Interviewer: The target is a DUF2750 domain-containing protein from Pseudoalteromonas: MSETNQREILAEFLTQSTTAQSVWALQDKASEDWVVLDSPNFENAEVMPVWSTKELAQVHCVQEWQEFEPSEISITDWLDYWLEDLKEDDIVIGVNWAEEGDIVELEVTDFSQALASIVPVKA

The starting nanobody, numbered sequentially rather than by an antibody scheme, is: QLQLVESGGGLVQAGGSMRLSCAASGSVGAYIMGWHRQAPGKQRELVAAIEASKINYDDSVKGRFTISRDNTKNTVYLQMNSLKVEDTAVYYCARRGLGIGAEDYWGQGTQVTVSS

Predicted complex (target, then binder):
């Protein structure tokens, strides 16, 4: 049940993110800090929440995160720049993160492979 | 622990060019990498910053300085053209941490002296 729900969450994320060719995270534009949390599922790791749409990310810009705003990271920038840095810092990805419910967290390599594999060569 | 080492500084005549390098012991692709400078008697100031594909310059160097990055060499560059005497400073490479309270990493600095 939990595994099936996690696959559905990931599949929806991947569909929306590859259509838009981006992922969304939360950034404070004044400080340039990004939202990163302690991971509940991975020991000694932090999780970076990401969302497939701006609107999904915007929902979380309240309370302690009210100073943050959705910030777009293109899939090109993700694969070219973010993957290696996040991997080196042991940061995992919280896919369409929510404060409650099932939390889908992936190691950044697995998340990035999923992003890269959605559009196989069709010709 | 991440280490940053600047090189390429020295003496140059006004109007000249110089290229600074910042070699990192780890990945420098996504996080904010920046060049800062501190002239004698002044506070350290940001000169140029790069975050993934996004680039920012201080107004005083726009059009003269170019920041770039080679992720295969974990190296950030600052190409400085049309140098002026007021560009004389110690130039520092820095990497900012990702989240709130994350530690910044700084290099040792490299002296750039522009003579008239």
């Amino acid at each position: 049940m939990s595994e099936t729900n996690q696959r559905e969450i990931l599949a929806e994320f991947l569909t929306q993110s590859t259509t838009a060719q981006s992922v969304w995270a939360l950034q404070d534009k004044a400080s340039e800090d990004w939202v990163v949390l302690d991971s509940p599922n991975f020991e000694n790791a932090e999780v970076m929440p990401v969302w497939s749409t701006k609107e999904l990310a915007q929902v979380h810009c309240v309370q302690e995160w009210q100073e943050f705003e959705p910030s777009e990271i293109s899939i090109t920038d993700w694969l070219d720049y973010w993957l290696e840095d996040l991997k080196e810092d042991d940061i995992v990805i919280g896919v369409n993160w929510a404060e409650e419910g099932d939390i889908v967290e992936l190691e950044v390599t697995d998340f990035s492979q999923a992003l890269a594999s959605i559009v196989p060569v069709k010709a | 622990q991440l280490q940053l080492v600047e090189s390429g500084g020295g003496l140059v005549q006004a109007g000249g060019s110089m290229r600074l390098s910042c070699a990192a012991s780890g990945s420098v692709g996504a996080y904010i990498m920046g060049w800062h400078r501190q002239a004698p008697g002044k506070q350290r100031e940001l000169v140029a910053a790069i975050e993934a594909s996004k680039i920012n310059y201080d107004d005083s160097v726009k059009g003269r300085f170019t920041i770039s990055r080679d992720n295969t060499k974990n190296t950030v560059y600052l190409q400085m053209n049309s140098l002026k005497v007021e560009d004389t400073a110690v130039y520092y490479c820095a990497r900012r941490g990702l989240g709130i309270g994350a530690e910044d990493y700084w290099g040792q600095g490299t002296q750039v002296t522009v003579s008239s």

All structures and outcomes here are computed, and none is measured experimentally.

How would you categorise Y31H with R96K: affinity-enhancing, reducing or neutral?

Designer: Affinity-enhancing, by prediction, so this candidate becomes the parent sequence. In CDR1, His31 keeps tyrosine's hydrogen bonding to target Asp85 and Asp89 and adds a side-chain bond to Asp85. In CDR3, Lys96 retains the salt bridge to target Asp33 but gives up arginine's links to Ser31 and Glu32. Neither replacement can be credited alone.

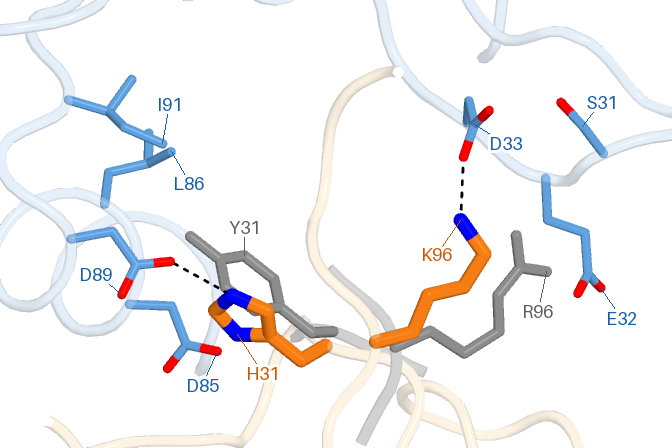
Y31H and R96K, with old side chains gray, new ones orange and target residues blue, including Glu32, Asp33, Asp85 and Asp89. Each close-up shows one of several predicted models, with close polar atoms joined by dashes; the text goes by what most predictions agree on, which may be fewer bonds.

Interviewer: Does R95A leave binding unchanged?

Designer: No, predicted binding goes down. Binder Arg95 forms a salt bridge with target Asp89, which alanine cannot do. That may explain the loss, though the candidate has no reliable pose.

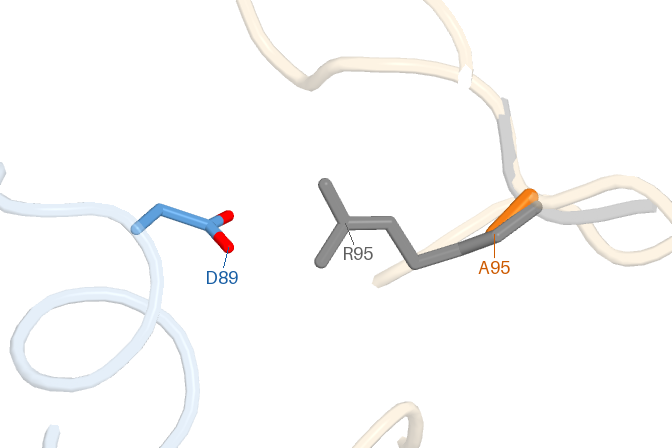
R95A beside target Asp89.

Interviewer: Is G29E a gain or a loss for binding?

Designer: Seemingly a large loss, as modelled. The backbone of binder Gly29 hydrogen-bonds to target Asp85. The new arrangement is uncertain, but glutamate could crowd that helix and repel its acidic residues.

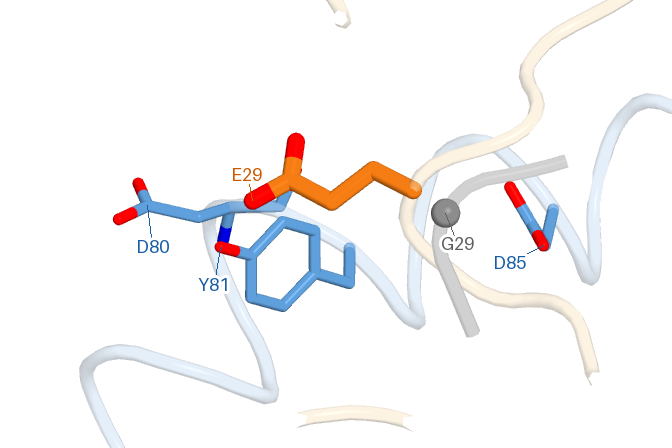
G29E laid onto the parent sequence's pose, near target Asp80, Tyr81 and Asp85.

Interviewer: Would ordering G29W give me a better binder?

Designer: No, a far worse one is predicted, with no dependable pose. Tryptophan is uncharged, so bulk or lost backbone freedom may be enough to disturb glycine's close approach to target Asp85.

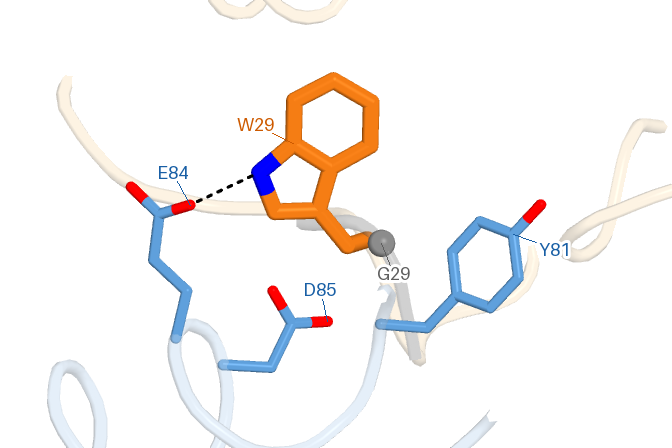
G29W near target Tyr81, Glu84 and Asp85.

Interviewer: How would you categorise H31V with I100F?

Designer: Predicted to be affinity-reducing. Valine cannot reproduce the side-chain hydrogen bonds from binder His31 to target Asp85 and Asp89, while phenylalanine adds bulk where binder Ile100 rests against target Asp33 and Phe68. The placement is unresolved, and either replacement could be responsible.

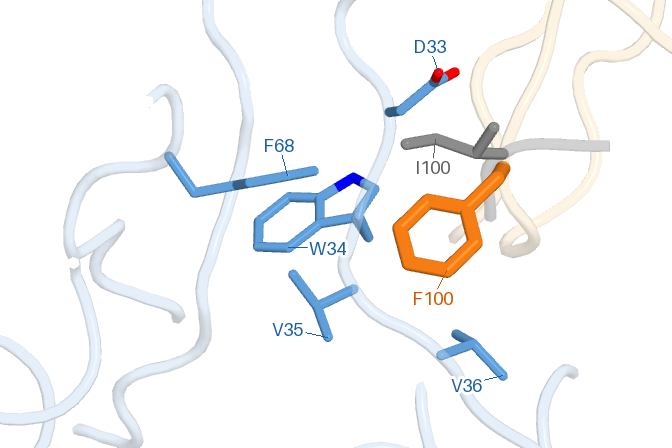
I100F near target Asp33, Trp34 and Phe68.

Interviewer: Does G29Y with L98F leave binding unchanged?

Designer: No, computed binding goes down. In the parent sequence, Gly29 bonds to target Asp85, while Leu98 pairs backbones with target Trp34 and touches Trp82. Either new ring might fit poorly, but the structure is too uncertain to say.

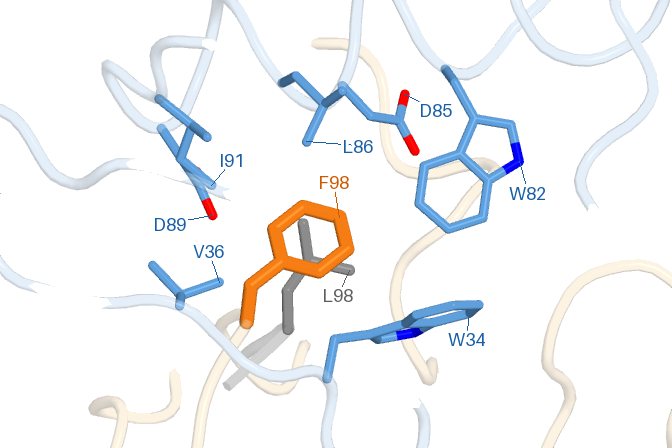
L98F near target Trp34, Val36 and Trp82.

Interviewer: Is G29D a gain or a loss?

Designer: A predicted loss. No trustworthy pose emerges, but even this shorter side chain may intrude where the binder backbone meets target Asp85, besides bringing like charges together.

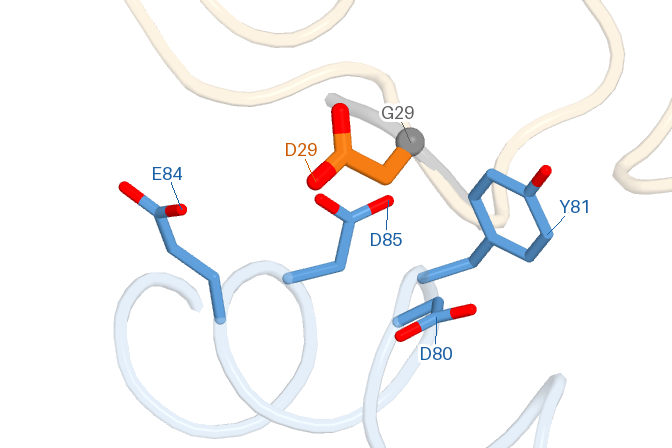
G29D near target Asp80, Tyr81, Glu84 and Asp85.

Interviewer: Would ordering I32R give me a better binder?

Designer: Yes, a far better one is expected, and it becomes the parent sequence. Binder Ile32 merely lies against target Glu32, whereas arginine keeps that contact and adds a salt bridge. Matching the charge probably drives the gain, even though binder Arg95 loses its bridge to target Asp89.

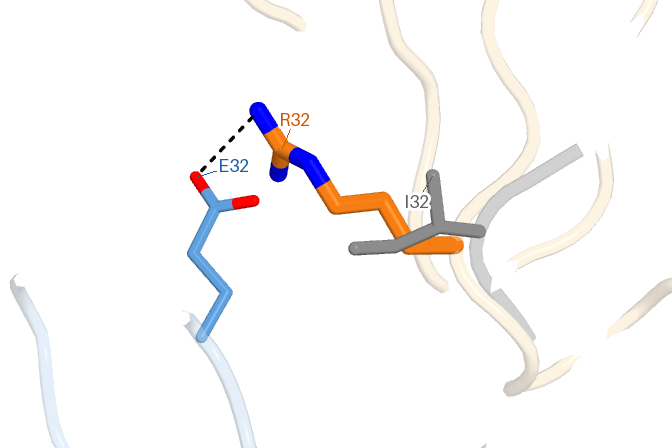
I32R beside target Glu32.

Interviewer: Which category fits H31R with G99R?

Designer: Strongly affinity-reducing, as computed. Binder Arg31 forms salt bridges with target Asp85 and Asp89, and binder Arg99 reaches target Val36 and Glu46, where glycine made little contact. However, the backbones of binder Ser27, Gly29 and Ala30 lose their hydrogen bonds to target Glu88 or Asp85. The new charge pairs apparently cannot compensate.

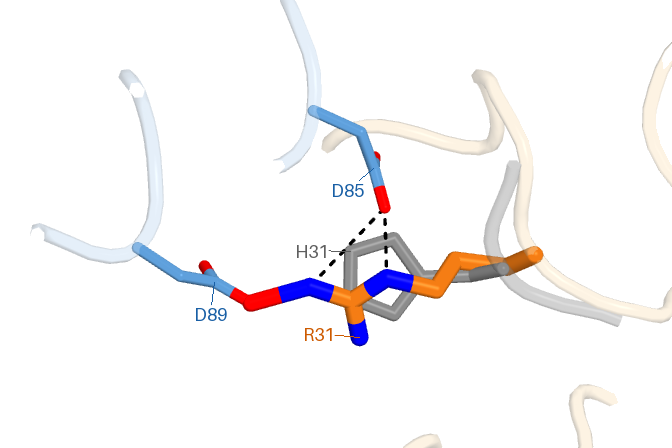
H31R beside target Asp85 and Asp89.

Interviewer: Does G29S with L98N leave binding unchanged?

Designer: No, predicted binding falls sharply. Binder Ser29 hydrogen-bonds to target Tyr81 and Asp85, but glycine's backbone bond is gone. Binder Asn98 loses leucine's hold on target Trp34 and Trp82. A polar amide may suit that aromatic patch poorly, although the two effects cannot be separated.

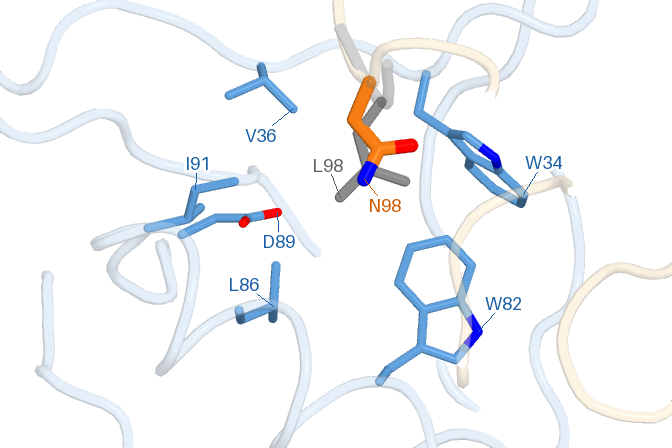
L98N near target Trp34, Val36, Trp82 and Asp89.

Interviewer: Is H31R with L98I a gain or a loss?

Designer: A large loss, by prediction. Binder Arg31 again trades histidine's side-chain hydrogen bonds for salt bridges, and binder Gly29 again loses its bond to target Asp85. Binder Ile98 touches target Trp34 without leucine's backbone pairing. The long arginine may unsettle CDR1, but it is not isolated here.

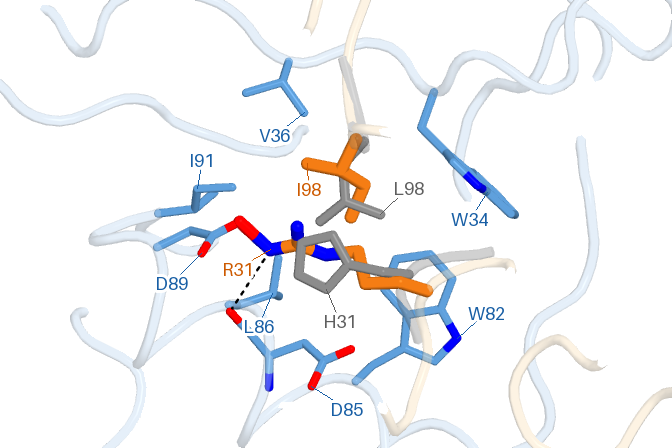
L98I and H31R near target Trp34, Trp82, Asp85 and Asp89.

Interviewer: Would ordering S27Y with G29R give me a better binder?

Designer: No, it is modelled as far worse. Binder Tyr27 lies along the target helix but forfeits serine's side-chain hydrogen bonds to Asp85 and Glu88. Binder Arg29 keeps the backbone bond to target Asp85 and leans on Tyr81, which binder Asn71 no longer touches. Either replacement could account for the drop.

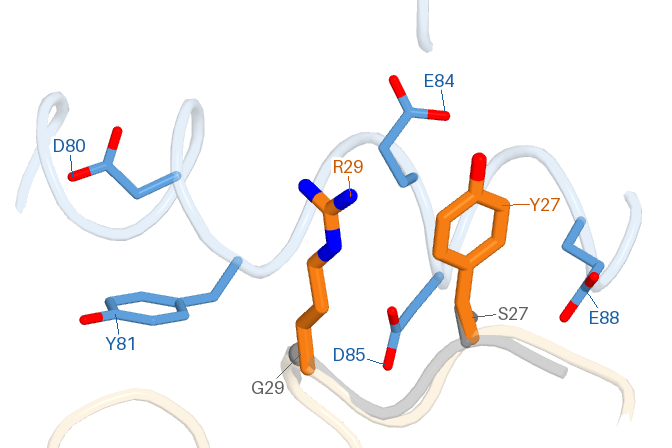
S27Y and G29R near target Tyr81, Glu84, Asp85 and Glu88.

Interviewer: How would you categorise A30S?

Designer: Strongly affinity-reducing in the prediction. Binder Ala30 nestles against target Tyr81, Trp82 and Asp85. Serine keeps those contacts and adds a hydrogen bond to Asp85, so the contacts don't explain the result. The cost of burying a hydroxyl is one possibility.

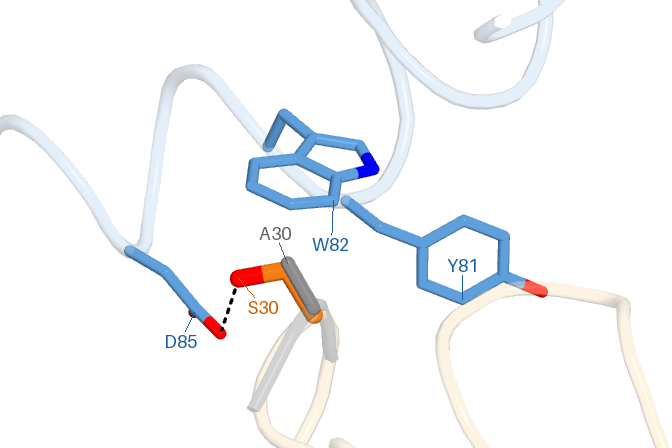
A30S beside target Tyr81, Trp82 and Asp85.

Interviewer: Does R32V leave binding unchanged?

Designer: No, computed binding drops steeply. Valine still touches target Glu32, but the salt bridge disappears and binder Glu51 sits close to that same acid. With isoleucine also poorer here, positive charge appears to be what matters.

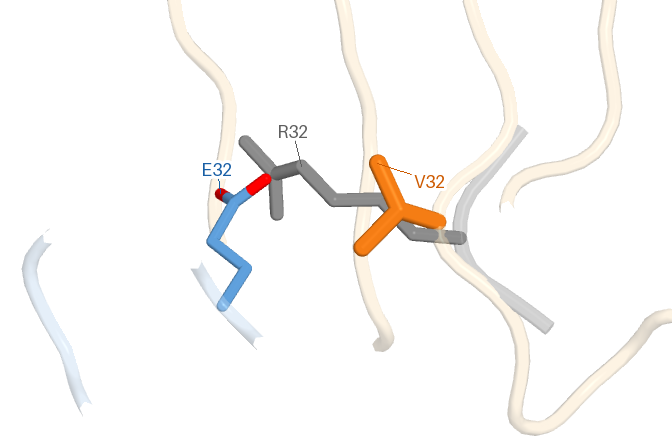
R32V beside target Glu32.

Interviewer: Is G26S a gain or a loss?

Designer: A large predicted loss. Glycine and serine both only graze target Glu88, so contacts offer no explanation. The binder loop may need a backbone shape that glycine adopts more easily.

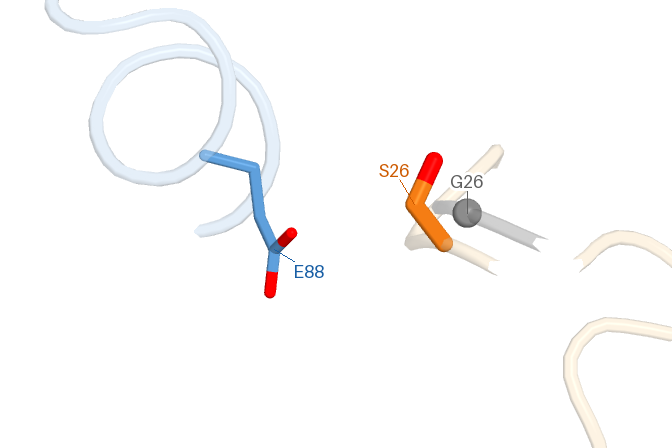
G26S near target Glu88.

Interviewer: Would ordering L98I alone give me a better binder?

Designer: Yes, a better one is predicted, and it becomes the parent sequence. Isoleucine preserves leucine's backbone pairing with target Trp34 and its contact with Trp82, while also resting against Trp34. Its branching seems to fit these aromatics better. This points to H31R, or the combination, as the trouble in the earlier pair.

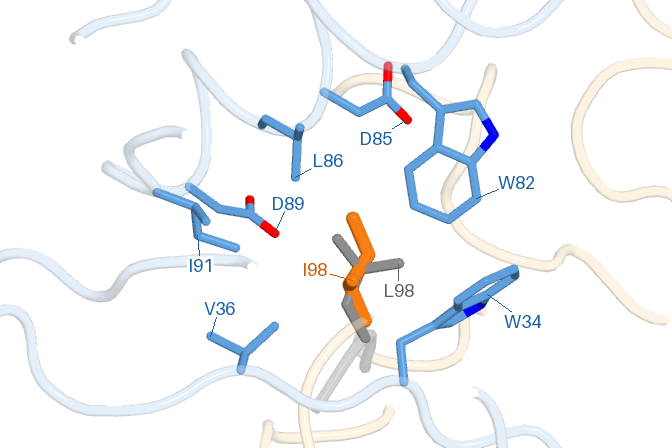
L98I near target Trp34, Val36 and Trp82.

Interviewer: Which category fits G99R alone?

Designer: Strongly affinity-reducing, as modelled. Where glycine only brushes the target, arginine contacts Val36 and forms a salt bridge with Glu46. But binder Ile100 gains new neighbours, and binder Lys96 loses contacts with target Ser31, Glu32 and Asp33, suggesting a costly rearrangement of CDR3.

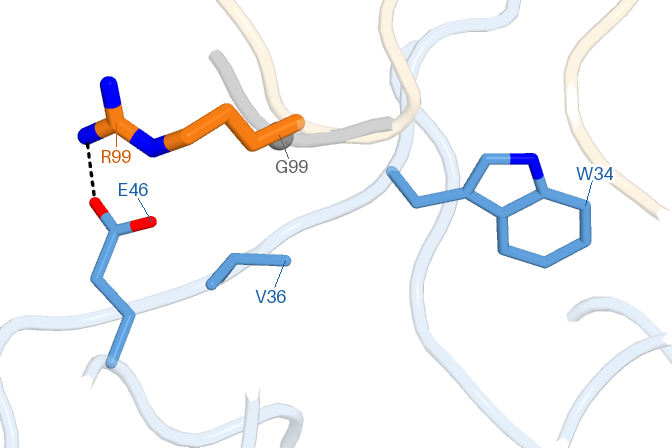
G99R near target Trp34, Val36 and Glu46.

Interviewer: Does K96N leave binding unchanged?

Designer: Yes, predicted binding is about the same, and the parent sequence keeps Lys96. Asparagine loses lysine's contacts with target Ser31, Glu32 and Asp33. Binder Arg32 may compensate, since it picks up hydrogen bonds to that stretch of target backbone and a salt bridge to Asp33.

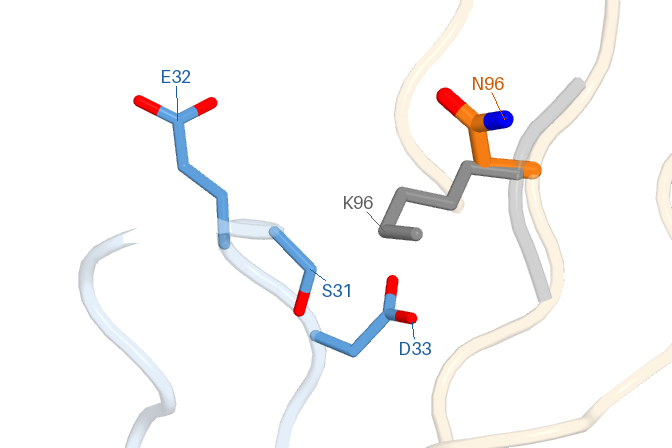
K96N near target Ser31, Glu32 and Asp33.

Interviewer: Which candidate is best overall?

Designer: The one carrying Y31H, I32R, R96K and L98I, predicted to bind far better than the start and with a confidently modelled interface: QLQLVESGGGLVQAGGSMRLSCAASGSVGAHRMGWHRQAPGKQRELVAAIEASKINYDDSVKGRFTISRDNTKNTVYLQMNSLKVEDTAVYYCARKGIGIGAEDYWGQGTQVTVSS

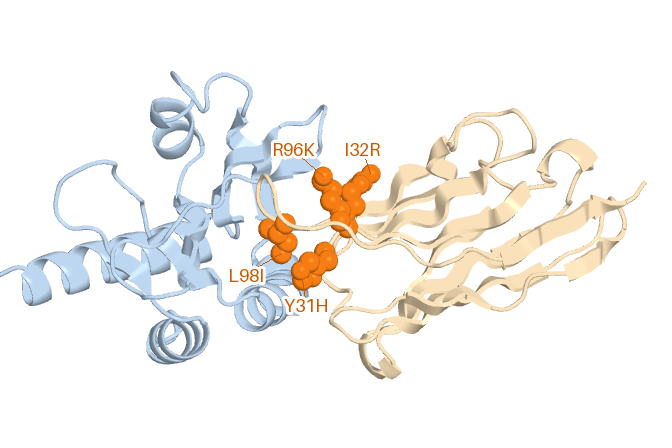
The final complex, with the target pale blue, the binder pale orange and the side chains that differ from the start as orange spheres.

Interviewer: What does this target want from a binder?

Designer: The predictions favor a CDR1 closely hydrogen-bonded to the target's acidic helix. Binder Ser27 and His31, with the backbones of Gly29 and Ala30, converge on target Asp85, and the serine and histidine also reach target Glu88 and Asp89, respectively. Binder Ala52, Ser53, Arg69 and Asn71 cover target Asp77 and Tyr81 nearby.

They also favor positive charge facing target Glu32 and Asp33, chiefly from binder Arg32, with Lys96 apparently dispensable in its presence. At binder position 98, they prefer a branched hydrophobic side chain, isoleucine over leucine, against target Trp34 and Trp82.

They disfavor replacing binder Gly26, Gly29 or Gly99, adding a hydroxyl at Ala30, or removing the charge at Arg32. Binder Arg95 is safer kept, although its salt bridge is absent from the final model. Extra arginines are no general remedy for this acidic surface: new salt bridges appear to help only when the loops keep their close fit.